# Shaping a nanobody against a spore germination protein

The target is a spore germination protein from Bacillales.

Target sequence: MNKWHEKDLDYIALGDSLTVGTGVPFWQQGFAERYLVESRRVLCRPVRFYKFAKNGATAGEILEISKSPCVEKAIREADIITITAGGNDLIRAARLFLQTKEIGILNKALKECTVNISALLTHIDALIAECEGPYIIRMINLYNPFSGTPQADSGVQKFNQHINSFSSYKNVKVADIYSVFKGREKELLSEDGIHPNARGYSLMEKTVSALGYSPLA

Starting nanobody, numbered sequentially rather than by an antibody scheme: QVQLVETGGGSVQAGDSLTLSCAASERISDFLNMGWYRQVPGKEREPVAALLIYVNRANYADSVEGRFTISRDNAKNTMYLRMSSLKPEDTAVYYCAARGNYVDVDGDIYWGQGTQVTVSS

Every structure and binding outcome here is a computational prediction, and none comes from an experiment.

## The loops around target P25 and N55

Could G35R and L52F together weaken the predicted interaction with the target? Yes, they likely weaken it greatly. In the starting binder, our baseline, G35 of CDR1 only grazes target F26, while L52 of CDR2 rests against target P25. Both mutations add bulk beside the same loop, and the candidate cannot be placed reliably. Crowding is plausible, but we cannot assign it to either mutation.

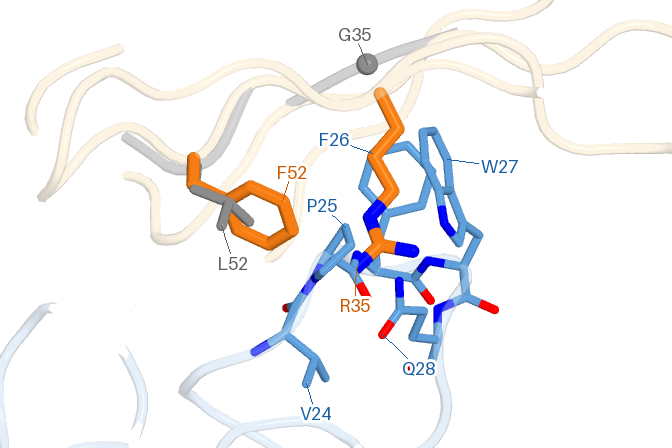
G35R and L52F overlaid on the baseline pose, with old side chains in gray, new ones in orange and target V24 to Q28 in blue. Dashes in these pictures mark polar contacts in a single prediction; a bond that most other predictions lack is treated as absent in the text.

Do L52M, V103A and D104L bring about stronger predicted binding than the baseline's? No, computed binding weakens. In CDR3, V103 lies against target V20 and K51 and shares a backbone hydrogen bond with target A53, while D104 merely brushes target K51 and F52. Alanine offers less surface for packing, leucine removes a charge, and methionine puts a more flexible chain by target P25. With no dependable pose, the cause stays open.

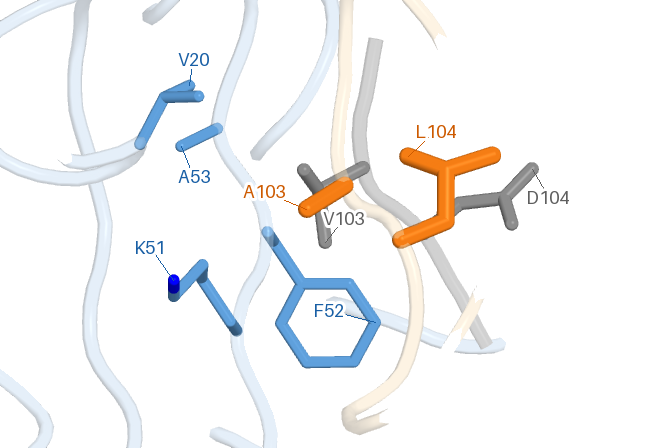
V103A and D104L beside target V20, K51, F52 and A53.

Is the effect of L32N with N59D on modelled affinity enhancing, neutral or detrimental? Enhancing, and this candidate becomes the baseline. In CDR1, L32 simply leans on target N55, whereas asparagine hydrogen-bonds to both T22 and N55, suggesting that an amide suits this polar spot. In CDR2, D59 keeps the contact with target P25 but drops W27. Binder Y54 also reaches target N55 and H195, while binder D108 loses its salt bridge to target K51. The net gain belongs to the pair.

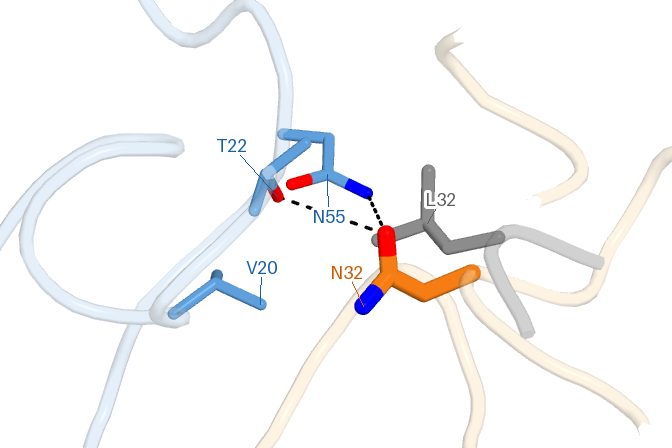
L32N with target V20, T22 and N55.

Could D59Y and A97F loosen the modelled interaction? Yes, they likely do, so neither is kept. Tyrosine touches target P25 just as aspartate does. In CDR3, phenylalanine reaches target F26 and W27, where alanine meets only F26. However, binder N32 loses its hydrogen bond to target N55, and binder N33 comes off target F26. The added rings may make their contacts at the expense of the fit of CDR1.

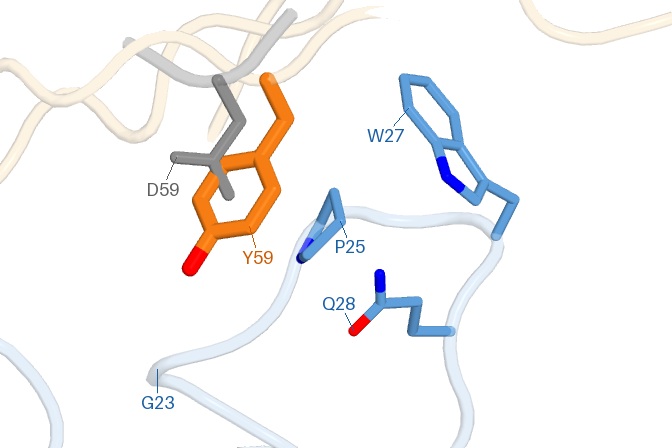
D59Y near target G23, P25, W27 and Q28.

Does the combination of N33D, D59Y and Y102N give tighter predicted binding? No, it is expected to bind more weakly. D33 stays against target F26 and adds a hydrogen bond to its backbone, and Y59 adds one to the backbone of target G23. In CDR3, though, Y102 spreads across target A53, K54 and I65, while asparagine scarcely reaches A53. Losing that broad aromatic surface may outweigh the new bonds, although this candidate does not isolate it.

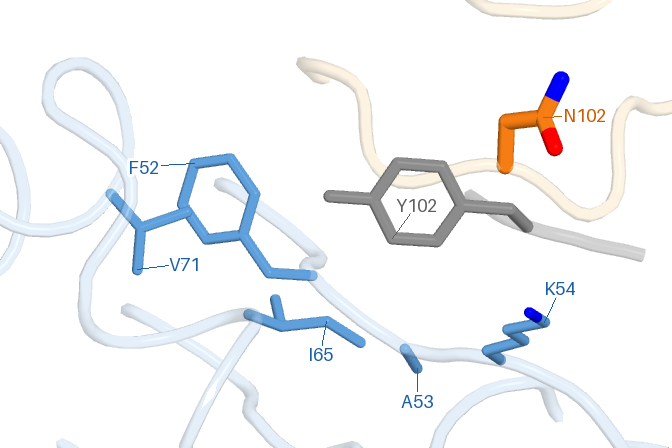
Y102N among target F52, A53, K54, I65 and V71.

How should we classify L52F alone for predicted affinity: enhancing, neutral or detrimental? Strongly detrimental. Binder L52 now nestles against target V24 and P25, and with phenylalanine no credible complex emerges. Both side chains are hydrophobic, so the difficulty is probably one of shape, with this baseline unable to seat the larger, rigid ring.

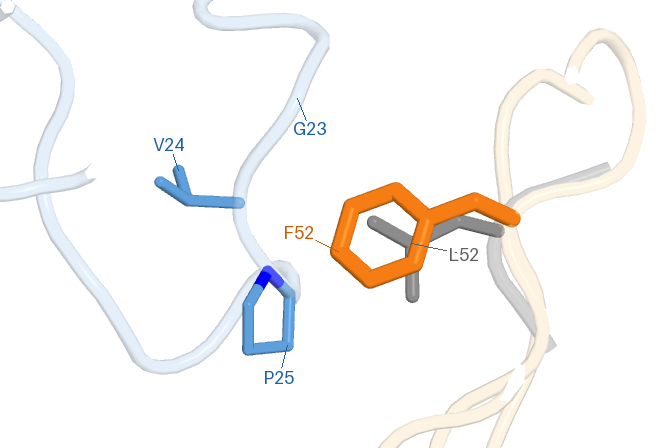
L52F overlaid on the baseline pose beside target G23, V24 and P25.

## The target strand leading to N55

Could N32W weaken the computed interaction? Yes, it likely does. The binder's asparagine hydrogen-bonds to target T22 and N55, and tryptophan exchanges those bonds for packing against target V20 and K51. Binder N101 also loses its backbone bond to target N55. A large hydrophobic surface appears to be a poor substitute for a small amide here, and N32 stays.

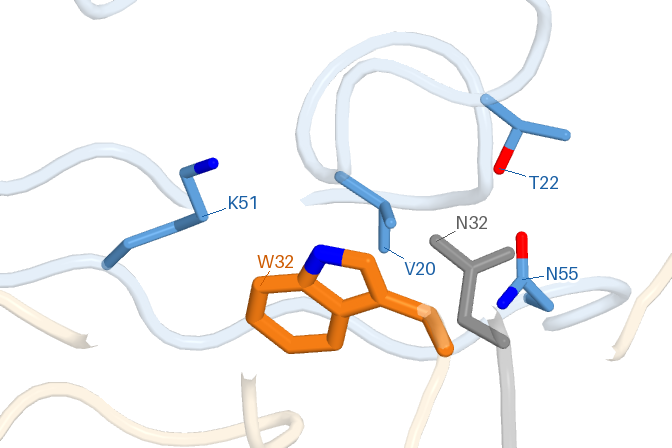
N32W with target V20, T22, K51 and N55.

Does N101H lead to stronger modelled binding than the baseline's? No, predicted binding falls. In CDR3, N101 holds target N55 through packing and hydrogen bonds, including one between backbones. Histidine instead lies against target K54 and pairs its backbone with A53, while binder V103 forms a backbone bond with target K51. CDR3 seems to slide along the strand, and the cost may extend to CDR2, where R57 loses its packing against target E191.

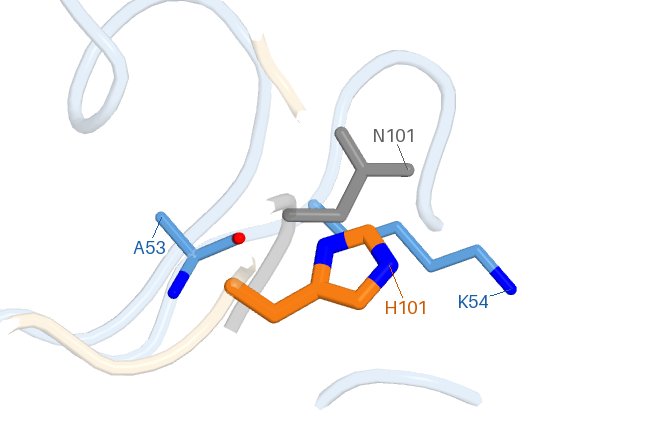
N101H by target A53 and K54, with the baseline binder overlaid on the candidate's pose.

Is V103I enhancing, neutral or detrimental for computed affinity? Enhancing, and it joins the baseline. The binder's valine touches target V20 and K51 and bonds to the backbone of A53; isoleucine, one carbon larger, settles against target A53 and K54. Binder N32 picks up target V20, but binder N101 loses its packing and backbone bond with target N55. A slightly larger branched side chain may fit the strand better, though these mixed changes do not clearly explain the gain.

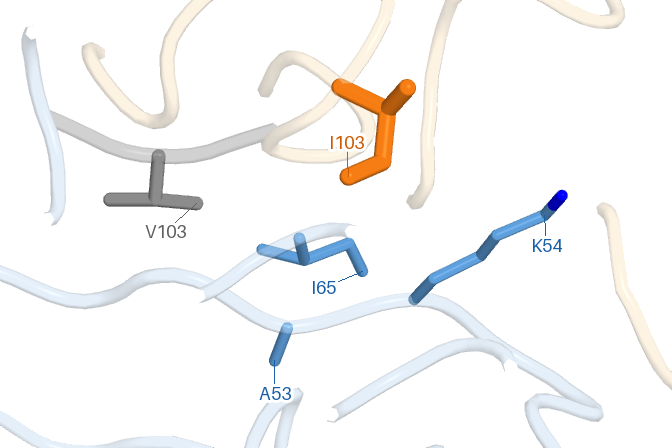
V103I by target A53, K54 and I65, with the earlier binder overlaid on the candidate's pose.

## CDR1 and CDR2 along target V20 to W27

Could A50Y undermine the predicted interaction? Yes, it likely does so severely. A50 in CDR2 sits against target P25 and W27 with only a methyl group, and the tyrosine candidate finds no convincing binding position. When such a small side chain already reaches the target, there is probably little room for a ring.

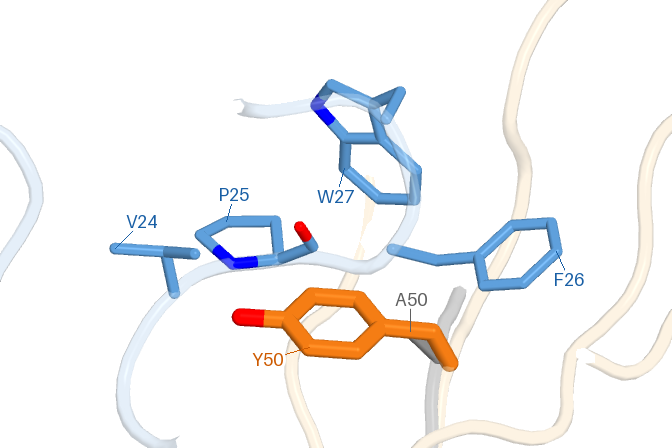
A50Y beside target V24, P25, F26 and W27.

Do N32E and M34W produce stronger computed binding? No, modelled binding weakens. Glutamate touches target V20 and T22 but lacks the hydrogen bond that binder N32 makes to target N55. Further along CDR1, tryptophan skims target F26 as lightly as methionine does. Either mutation could be responsible, though the result fits a preference for asparagine at position 32.

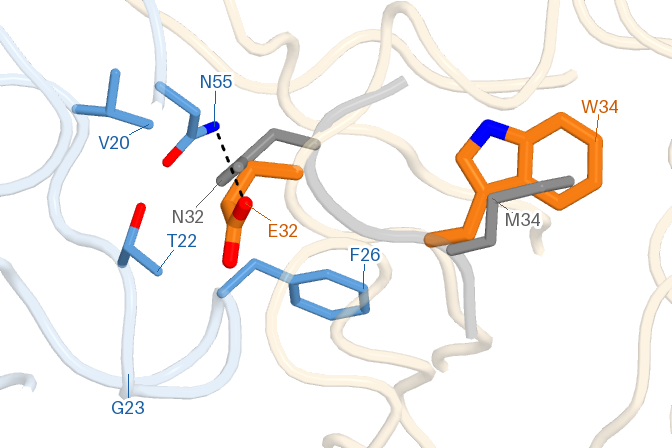
N32E and M34W with target V20, T22, G23, F26 and N55.

Would you class Y54N, N101Y and Y102M together as enhancing, neutral or detrimental to predicted affinity? Detrimental, by a wide margin. Binder Y54 spans target T22, N55 and H195, whereas asparagine engages only N55. Y101 replaces a faint contact with target A53 by a backbone bond and leans on K54, and binder residue 102 moves from target K51 to F52. The whole binder shifts, taking its L52 off target G23, V24 and P25. The new strand contacts apparently cannot repay the losses along that loop.

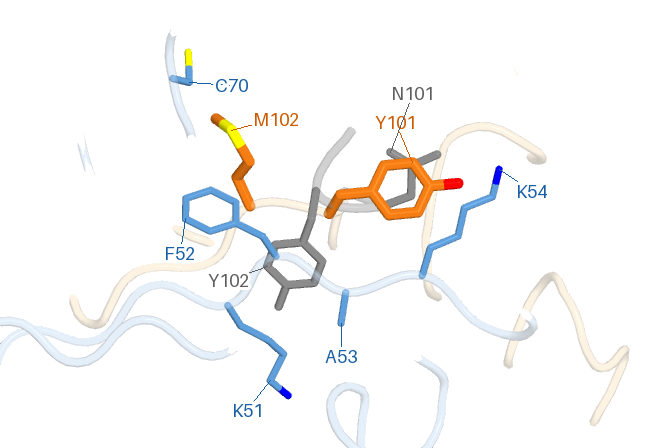
N101Y and Y102M near target K51 to K54 and C70, with the baseline binder overlaid on the candidate's pose.

Could N33R with L52R weaken the modelled association? Yes, a large loss is expected. In the baseline, binder N33 touches target F26, and binder L52 covers target G23, V24 and P25. The two arginines leave no trustworthy pose to inspect. Long, charged side chains are presumably hard to bury against this mostly nonpolar stretch.

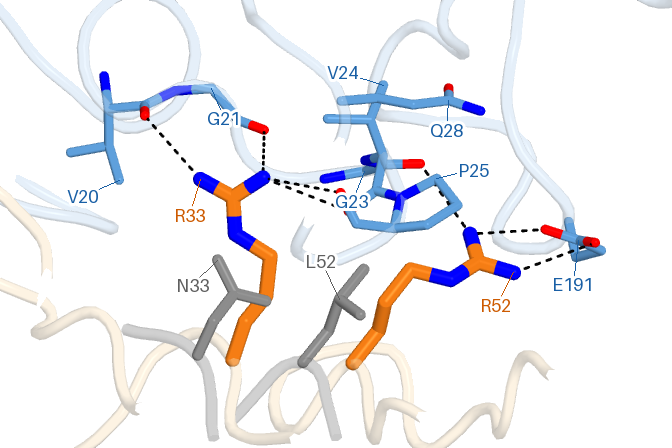
N33R and L52R with target residues including G23, V24, P25 and E191.

With I103 in place, does L52F bring about stronger predicted binding? No, computed binding drops sharply. Leucine's fit against target G23, V24 and P25 again gives way to an uncertain placement of the binder. The mutation at 103 is evidently not enough to accommodate the ring, and the baseline stands.

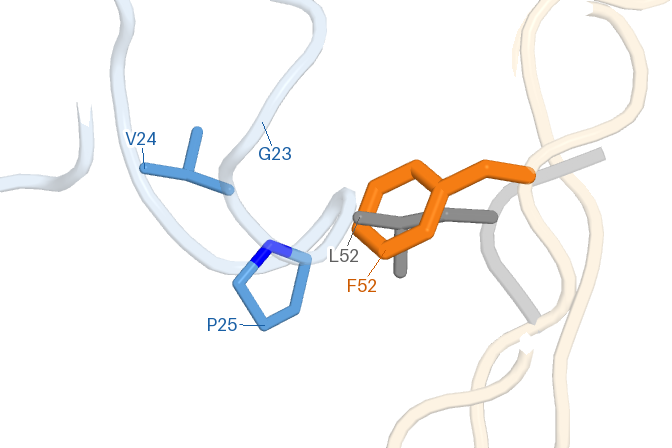
L52F next to target G23, V24 and P25.

What is the effect of N33Q on modelled affinity: enhancing, neutral or detrimental? Enhancing, so Q33 is carried forward. Asparagine only rests on target F26. Glutamine touches both P25 and F26 and hydrogen-bonds to the target backbone at V24 and F26. Its extra methylene probably brings the same neutral amide within reach of the loop's main chain. Binder N32 also regains its bond to target T22, and binder V55 meets target D192 and H195.

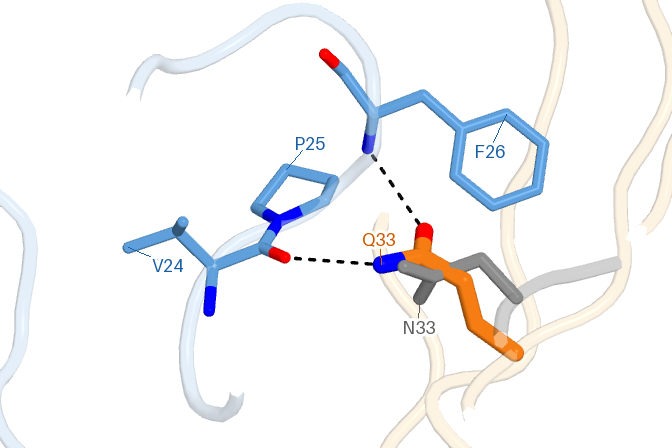
N33Q beside target V24, P25 and F26.

## CDR3 and the surfaces around target F26 and K51

Could V105G and I109L weaken the predicted interaction? Unlikely; they should strengthen it, and both enter the baseline. Binder V105 presses against target F52 and C70. Glycine gives up that packing but forms a backbone hydrogen bond with target K51, perhaps because its flexibility lets CDR3 line up with the strand. L109 touches target F26 as isoleucine does, while binder A97 loses that contact. The new bond is an appealing explanation, but neither mutation is tested alone.

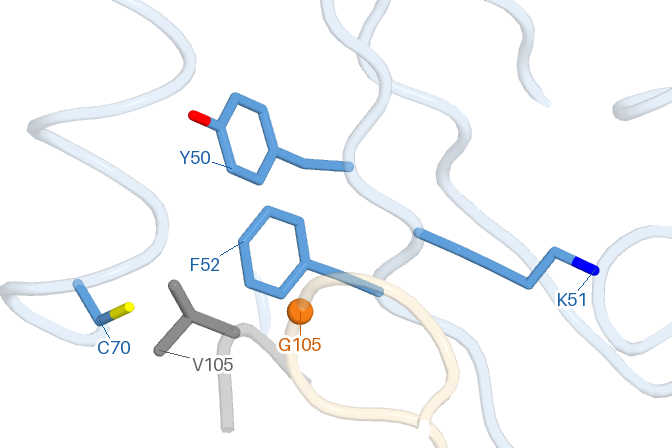
V105G with target Y50, K51, F52 and C70.

Do R99K and L109I yield stronger computed binding? No, predicted binding roughly matches the baseline, which is retained. Like arginine, K99 lies against target F26. It adds a hydrogen bond to the backbone of target V20, but also brings its positive charge near target K51. I109, meanwhile, has no lasting contact where leucine meets F26. The gains and losses may simply cancel.

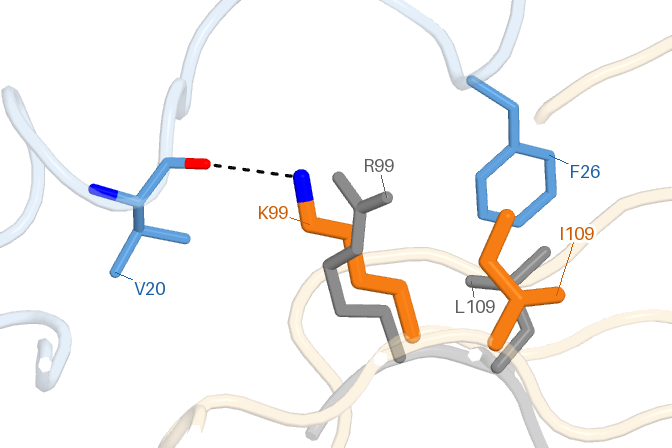
R99K and L109I near target V20 and F26.

Are L52F, G100P and G107K together enhancing, neutral or detrimental for predicted affinity? Enhancing, and all three are kept. Binder F52 covers target G23, V24 and P25, as leucine does, and CDR3 positions 100 and 107 make no persistent target contact before or after. Elsewhere, binder Y54 trades packing on target N55 for a hydrogen bond to D192, and binder A97 and R99 gain target F26 and V20, respectively. Proline may stiffen CDR3, lysine may offset its acidic residues, or the mutations already adopted at 33, 105 and 109 may help the ring fit. The contacts do not tell us why phenylalanine is now tolerated.

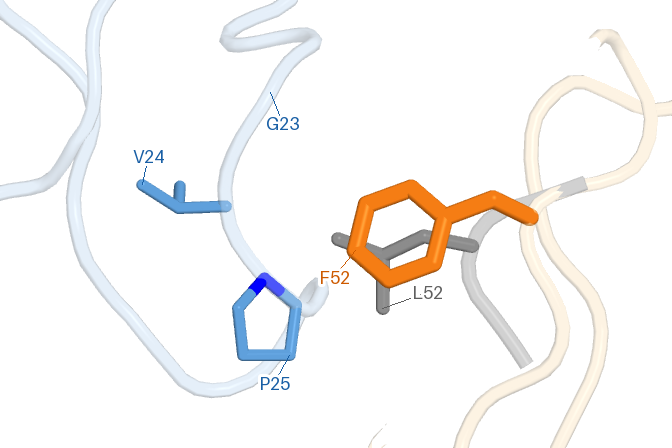
L52F alongside target G23, V24 and P25.

## The whole interface

That candidate is the best overall and is predicted to bind far better than the starting nanobody, with a confidently modelled interface. It carries L32N, N33Q, L52F, N59D, G100P, V103I, V105G, G107K and I109L.

Final sequence: QVQLVETGGGSVQAGDSLTLSCAASERISDFNQMGWYRQVPGKEREPVAALFIYVNRADYADSVEGRFTISRDNAKNTMYLRMSSLKPEDTAVYYCAARPNYIDGDKDLYWGQGTQVTVSS

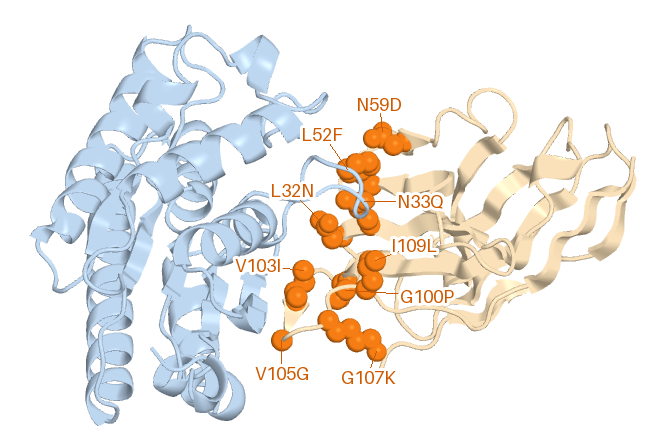
The final complex, with the target in pale blue, the binder in pale orange and side chains that differ from the start as orange spheres.

What, then, does this target want from a binder? Along its loop from T22 to W27, the predictions favor neutral amides surrounded by close packing. Binder N32 bonds to target T22, and binder Q33 reaches the loop's backbone. Target F26 and W27 are enclosed by the binder's framework residues Y37 and P47, the small A50 and A97, and R99 and L109. Binder position 52 is best kept hydrophobic, with leucine tolerated across backgrounds and phenylalanine only in the final combination.

From target Y50 to N55, the predictions favor backbone pairing with CDR3, supplied in the final model by N101, I103 and G105. The aromatic ring of Y102 and the branched side chain of I103 add packing. At the target's other loop, binder Y54 meets D192 and H195, and binder R57 forms a salt bridge with E191.

The predictions argue against tyrosine at binder position 50, tryptophan at 32 and histidine at 101, each tested alone. Less directly, they disfavor combinations that put arginine at 33, 35 or 52, add rings at 59 and 97, or remove them from 54 and 102. They favor judging a mutation by the fit of the whole interface, since a new contact in one place often comes with a loss in another.